# Substitutions in an antibody Fv against a CENP-V/GFA domain-containing protein

The target is a bacterial CENP-V/GFA domain-containing protein.

Target sequence: MQIDGGCHCGRITYQAQIDPDRVSICHCTDCQTLTGSPFRVTVICAAEDVRLTAGSPRRYTKLGDNGRPRHQHFCSDCGTPLFSSGEGGGDWGIRWGSIRQRDRLSPRRQIWCGSAVGWLDQITGLPGRPGD

Starting Fv, with heavy (HC) and light (LC) chains each numbered sequentially: VH: EVQLQESGPSLVKPSQTLSLTCSVTGDTSTDILWSWIRKFPGNKLEYMGYIDIYGDTYYHPSLKSRISITRDTSKNQHYLQLSSVTTEDTATYYCANQGRGYWGEGTLVTVSA VL: DIVLTQSPATLSVTPGDSVSLSCRASQSVSTFLHWYQQKSHESPRLLIKYATQSVSGIPSRFSGSGSGTDFTLSINSVETEDFGMYFCQQSRSRPLTFGGGTKLEIK

Structure prediction before any mutation:
């Protein structure tokens, strides 16, 4: 599946070839912090299958225990998270929210469920409005 | 267009380090990574690894103990080093971004006593 | 490692013939399969990406099909400049691997 995406301000844009079955949710507390949301949704692809079409993201590196770096790539102008990568290279995670075709990409699996927020199953029961 | 050119010695003795340079010209502002690929006698191709725009590397597991890919962004060059070579490392070496269709001309490196 | 098996190893044809080259993967690579041409004394040339996608500057007589484990490169009306080696390459799983090649030669 060919996709395109970018940051909110439009300074960074990209194209990628992805497998729509490789969409995952991570509930870990680092993902909650990094996204400001109850979980992170990521599309996994090979680094070779991603092409920048404008701009370049800034990298934030968290050095984990035992020297396992995790790289977060984001727009330095608007803060939009775009990619993640790790030690040993190869696979990149594309942030679902930056993908133009994201409404066609549903999660297929989840990890770190032990850290999942306890209110996720209550969302459908909350009072809601069609707009603001 | 983007163009790639390999350079380095064509003959290397066993146990030495093979060192190659890839020079890149053209507009590379949208490229994320640069790879090294080699073609053995008998037409077998091997993807050796890459270096990305942040300096991070990926290496083929069978080469990981012997391979180093580095870059000099000011010269728009990237480099392959392969240590402890044997005659089985005799191959044509390409620098590439193969997903974009960019390949260098290749350079034959012979490992011989 | 994913093994890509190309068949036939050699294909002898007359210019104007239409041909099909096969690439079979040892496990599914989805659509992450690419085709390259390499003529004598030249670098590889990307012909088809992601099983079926055209590449700018490649003649329309080249086309790709397949998904999963079975892939085909088709050449409609072979021209004299088409003779050479053809390789498939997968990008689904690391390490990235190439097929052994098919030699397309004049009959």

Nothing here rests on measurement; every structure and outcome is a computed prediction.

## HC Y54T/G99Q

HC Y54T/G99Q is a predicted improvement and is carried forward. HC Tyr54 packs against target Arg59 and His73 and hydrogen-bonds to the Pro57 backbone; the smaller threonine keeps Arg59 and bonds to target His71. HC Gly99 has no steady contact, whereas glutamine bonds to the backbone of target Ala47 and Val50 and rests against Glu48. Either substitution could account for the gain.

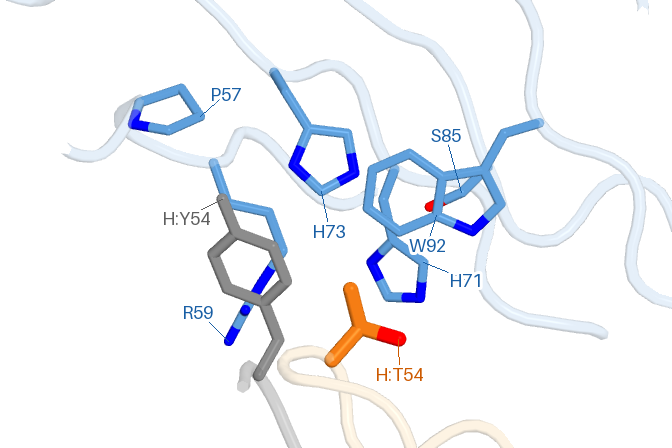
HC Y54T, with the old side chain in gray, the new in orange, and target residues including Pro57, Arg59, His71 and His73 in blue. Each close-up shows one of several predicted models, with close polar atoms joined by dashes; the description keeps to bonds found in a majority of the models.

## LC Y50R/R94N

Grafting LC Y50R/R94N onto the best design so far greatly loosens its predicted grip. LC Tyr50 lies against target Gln17 and hydrogen-bonds to Asp49, while LC Arg94 forms a salt bridge with target Glu48 and bonds to the backbone of Gly89 and Gly90. The variant cannot be placed reliably, and either loss may be responsible.

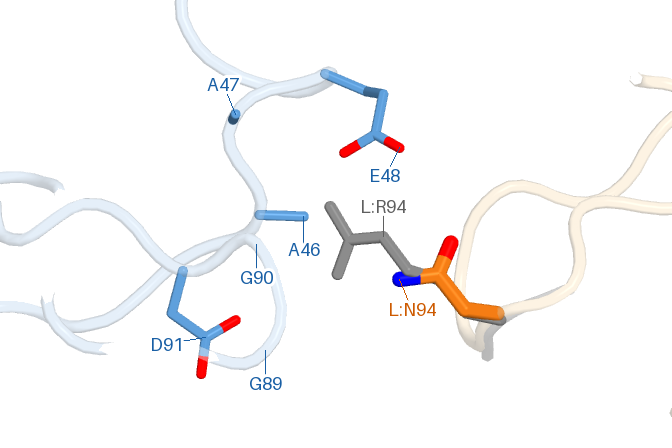
LC R94N laid onto the earlier design's pose, near target Glu48, Gly89 and Gly90.

## HC Y50D

With HC Y50D present, the binder's hold is expected to loosen sharply. HC Tyr50 packs against target Glu48, and the aspartate variant has no dependable binding pose. A likely cause is that a supporting ring gives way to a negative charge beside another negative charge.

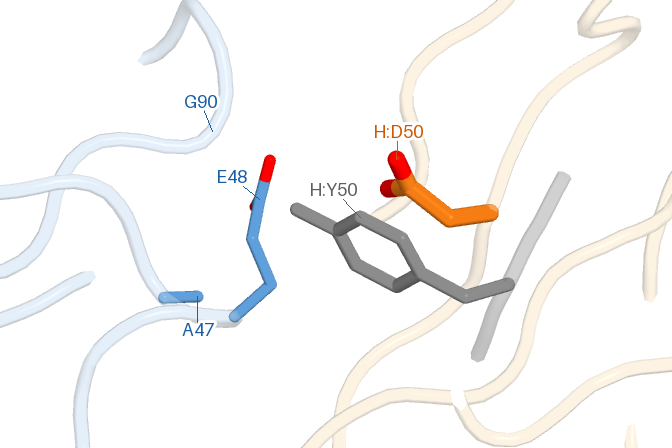
HC Y50D beside target Ala47, Glu48 and Gly90.

## HC T54E and LC Y50Q

HC T54E with LC Y50Q is a large predicted impairment. The pair replaces two hydrogen-bonding residues: HC Thr54, the partner of target His71, and LC Tyr50, the partner of target Asp49. No trustworthy complex emerges, so the new contacts are unknown and the two effects cannot be separated.

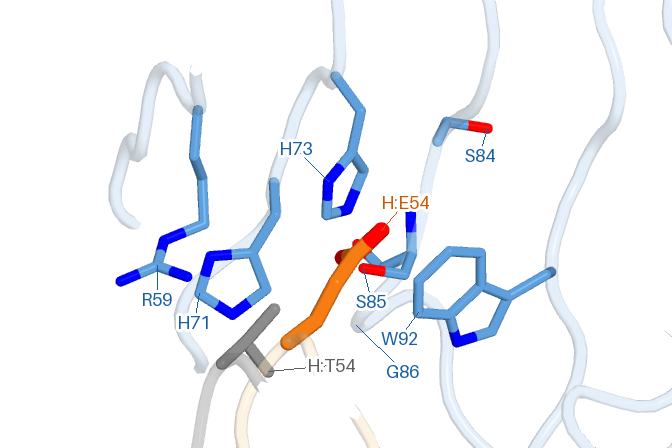
HC T54E laid onto the earlier design's pose, near target Arg59, His71 and His73.

## HC L33Y and LC S91H

Adding HC L33Y and LC S91H loosens the modelled grip. HC Leu33 touches target Ala47 and Glu48, but tyrosine keeps only Glu48, and HC Gln99 loses its bond to the target Ala47 backbone. LC His91, like the serine it replaces, only grazes the target. The larger ring at HC 33 may fit poorly, although this trial does not isolate it.

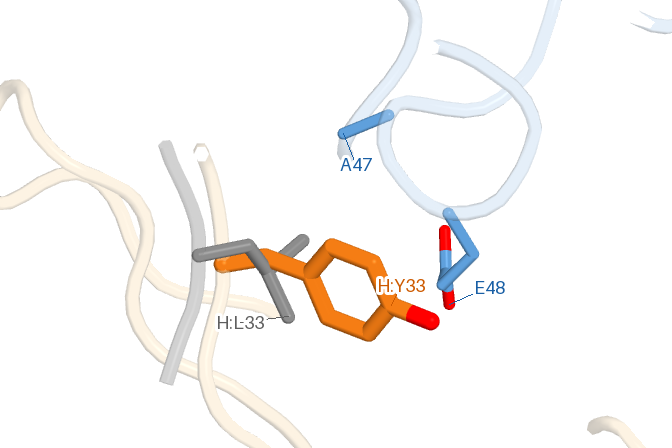
HC L33Y beside target Ala47 and Glu48.

## LC S91R

Provided LC S91R is present, the hold is predicted to tighten, and the substitution is kept. Serine scarcely reaches target Asp49, whereas arginine forms a salt bridge with it and hydrogen-bonds to the Glu48 backbone. HC Tyr47 also gains a bond to target Glu48. A long, positively charged donor appears well suited to this acidic loop.

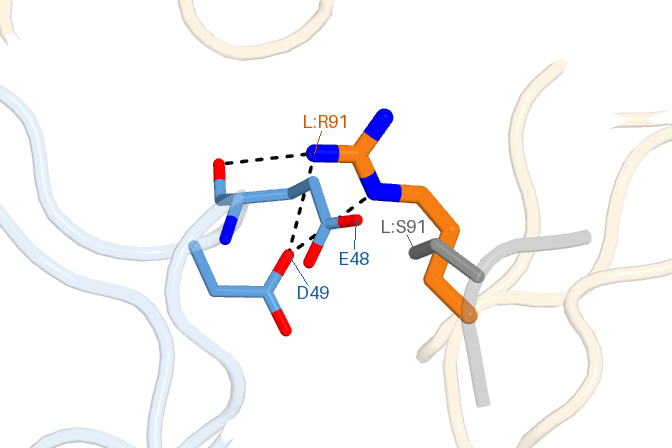
LC S91R beside target Glu48 and Asp49.

## HC S29Y and LC T31I

HC S29Y with LC T31I is a predicted impairment. HC Ser29 makes a backbone hydrogen bond with target Ser56, which tyrosine exchanges for packing against Gly55. LC Ile31 turns a glancing contact with target Gln17 into a closer one. The added packing may not repay the lost bond, though either substitution could carry the cost.

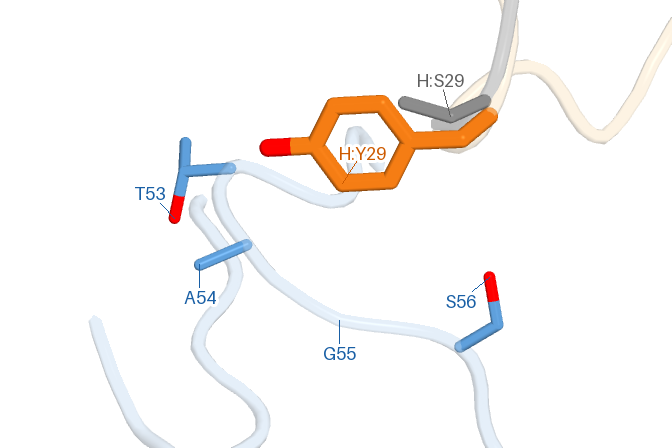
HC S29Y beside target Thr53, Ala54, Gly55 and Ser56.

## HC D56Q

Grafting HC D56Q onto the best design so far weakens its computed grip. HC Asp56 hydrogen-bonds to target His71, while glutamine rests against target Gly86 instead. The short carboxylate probably suits the histidine better than a longer, neutral amide does.

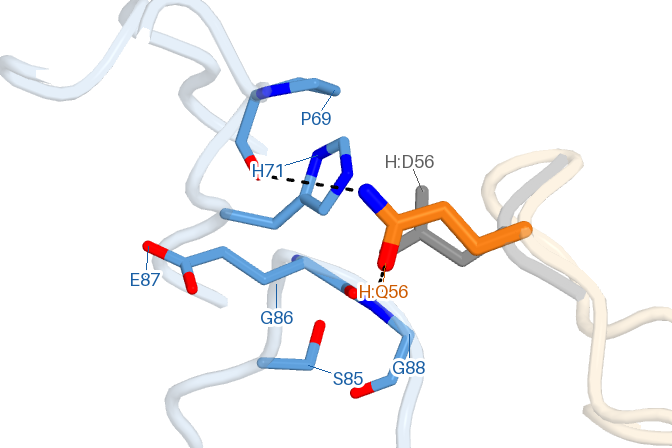
HC D56Q near target His71, Ser85 and Gly86.

## HC L33Y and LC R94S

With HC L33Y and LC R94S, the hold is expected to loosen greatly. HC Leu33 covers target Ala47 and Glu48, and LC Arg94 ties into target Glu48, Gly89 and Gly90. The variant finds no reliable pose. The earlier trial containing HC L33Y retains one, which suggests, without proving, that losing the arginine adds substantial damage.

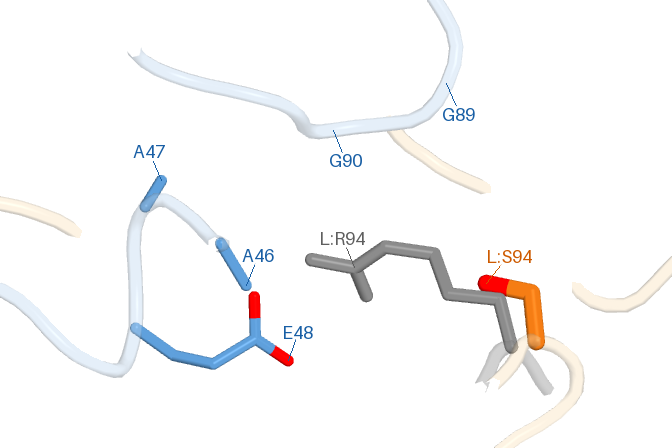
LC R94S near target Glu48, Gly89 and Gly90.

## LC Y50D

LC Y50D alone is a large predicted impairment. It removes the ring that lies against target Gln17 and Asp49, along with the hydrogen bond to Asp49, and the complex can no longer be modelled with confidence. Charge repulsion may contribute, but variants with arginine or glutamine here also fare badly, so loss of the tyrosine is the simpler shared explanation.

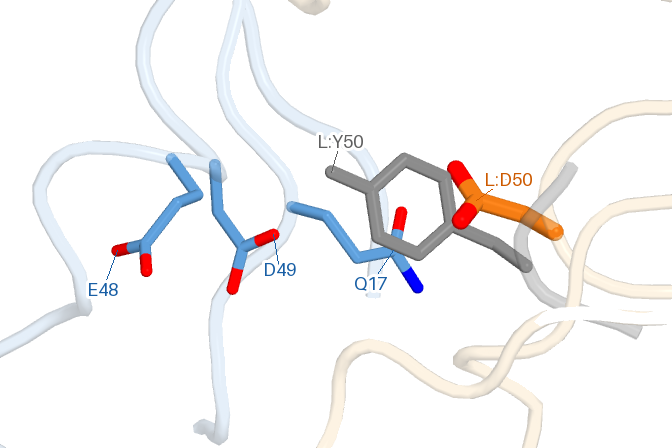
LC Y50D beside target Gln17, Glu48 and Asp49.

## HC T30Y and LC R91K

Introducing HC T30Y and LC R91K loosens the predicted grip. HC Tyr30 keeps threonine's contacts with target Leu52 and Ala54 and adds Thr53 and Gly55. LC Lys91 preserves the salt bridge to target Asp49 but lacks arginine's bond to the Glu48 backbone. Bonds from HC Tyr47 to target Glu48 and from HC Thr54 to target His71 also disappear.

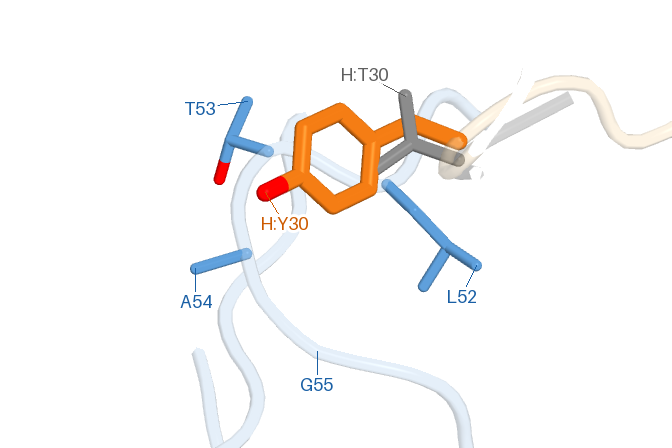
HC T30Y beside target Leu52, Thr53, Ala54 and Gly55.

## HC T30Y

With only HC T30Y present, the predicted hold stays about the same, and the substitution is not kept. Tyrosine again spreads across target Leu52 to Gly55, while HC Ser29 loses its backbone bond with target Ser56. This points to LC R91K as the cost in the previous trial, perhaps because lysine cannot match arginine's spread of hydrogen-bond donors.

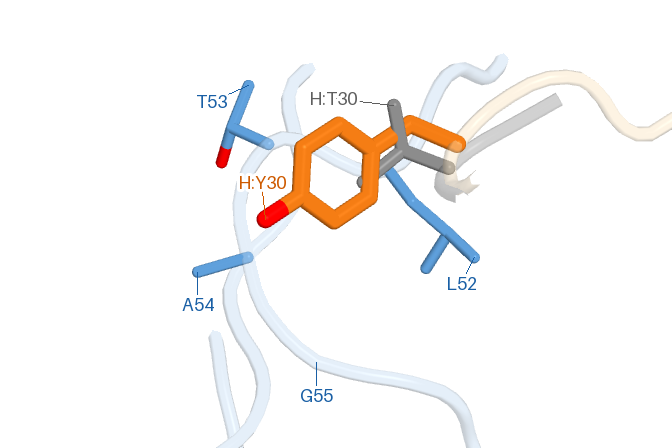
HC T30Y with the target segment from Leu52 to Gly55.

## HC D56Y and LC Y50R

HC D56Y with LC Y50R is a severe predicted impairment. The replaced residues supply hydrogen bonds to target His71 and Asp49, respectively, and the variant has no credible placement. Both positions are already sensitive to single substitutions, so both may contribute.

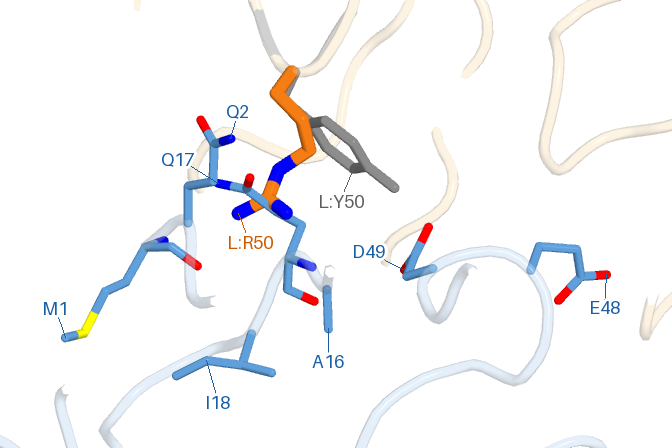
LC Y50R laid onto the earlier design's pose, near target Gln17, Glu48 and Asp49.

## HC I32V/R100E

Grafting HC I32V/R100E onto the best design so far greatly weakens its modelled grip. HC Val32 keeps isoleucine's contacts with target Leu52 and Trp92. HC Arg100 sits near the like-charged target Arg51, and glutamate converts that encounter into a salt bridge. These apparently favorable contacts do not explain the result.

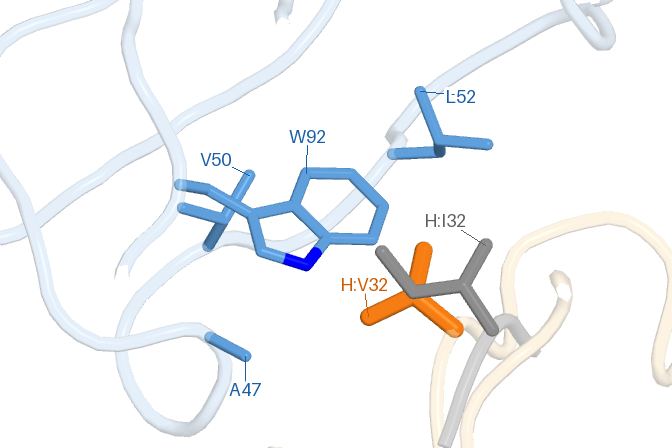
HC I32V among target Ala47, Val50, Leu52 and Trp92.

## LC F32I/Y50F

With LC F32I/Y50F present, the hold is predicted to loosen sharply. LC Phe32 contacts target Gln17, Ile18 and Asp49, whereas isoleucine contacts Ile18 and Asp19. LC Phe50 retains the ring's packing but cannot hydrogen-bond to target Asp49. The missing hydroxyl is a plausible cause, although the isoleucine may share responsibility.

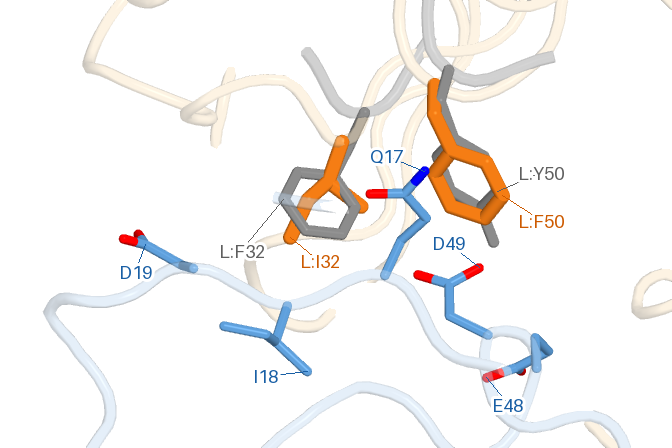
LC F32I/Y50F near target Gln17, Ile18, Asp19 and Asp49.

## HC I32F and LC F32L

HC I32F with LC F32L is a predicted improvement, and both are kept. HC Phe32 stays against target Leu52 but gives up Trp92. LC Leu32 retains target Gln17 and Ile18 and trades Asp49 for Asp19. Elsewhere, HC Thr57 gains a hydrogen bond to target Arg68, and HC Tyr50 and HC Tyr58 settle against target Gly90 and Gly89, while HC Ser29 and HC Thr30 lose contacts. The gain may reflect this broader shift and cannot be assigned to either substitution.

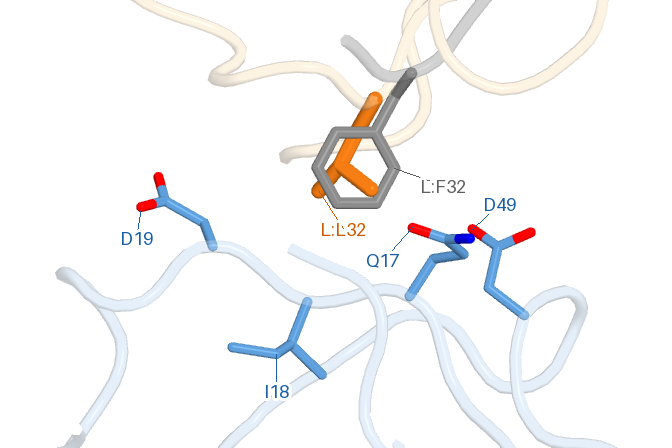
LC F32L beside target Gln17, Ile18, Asp19 and Asp49.

## HC I32F/Y54T/G99Q and LC F32L/S91R

The overall best design carries these five substitutions. It is predicted to bind far better than the starting Fv, and its interface is modelled with confidence.

Final sequence: VH: EVQLQESGPSLVKPSQTLSLTCSVTGDTSTDFLWSWIRKFPGNKLEYMGYIDITGDTYYHPSLKSRISITRDTSKNQHYLQLSSVTTEDTATYYCANQQRGYWGEGTLVTVSA VL: DIVLTQSPATLSVTPGDSVSLSCRASQSVSTLLHWYQQKSHESPRLLIKYATQSVSGIPSRFSGSGSGTDFTLSINSVETEDFGMYFCQQRRSRPLTFGGGTKLEIK

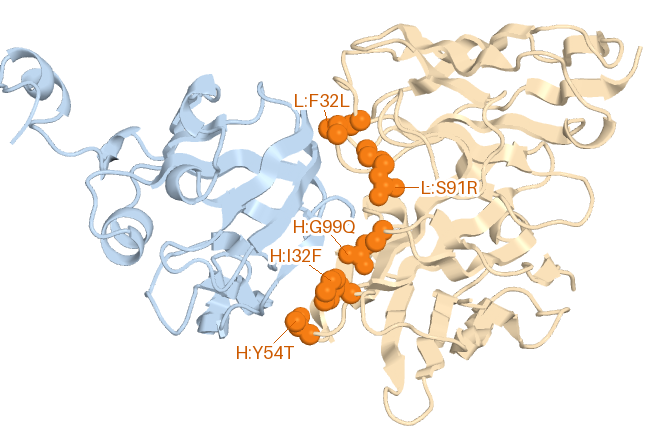
The final complex, with the target in pale blue, the binder in pale orange, and side chains that differ from the start as orange spheres.

The predictions favor a binder that surrounds target Glu48 and Asp49 with arginines and tyrosines. LC Arg91 and LC Arg94 supply salt bridges, LC Tyr50 and HC Tyr47 supply hydrogen bonds, and HC Tyr50, HC Leu33 and HC Gln99 pack against the loop. Single substitutions most directly support arginine at LC 91 and tyrosine at position 50 of both chains.

Around this center, they favor aspartate at HC 56 to bond with target His71. Paired substitutions also support a small polar residue at HC 54 near target Arg59, phenylalanine at HC 32 against target Leu52, and leucine at LC 32 along target Gln17 to Asp19.

The predictions argue against replacing either Tyr50, and probably against shortening LC Arg91 or LC Arg94 or placing tyrosine at HC 33. Extra packing at HC 30 brings no predicted benefit, and a new salt bridge at HC 100 does not ensure a better design.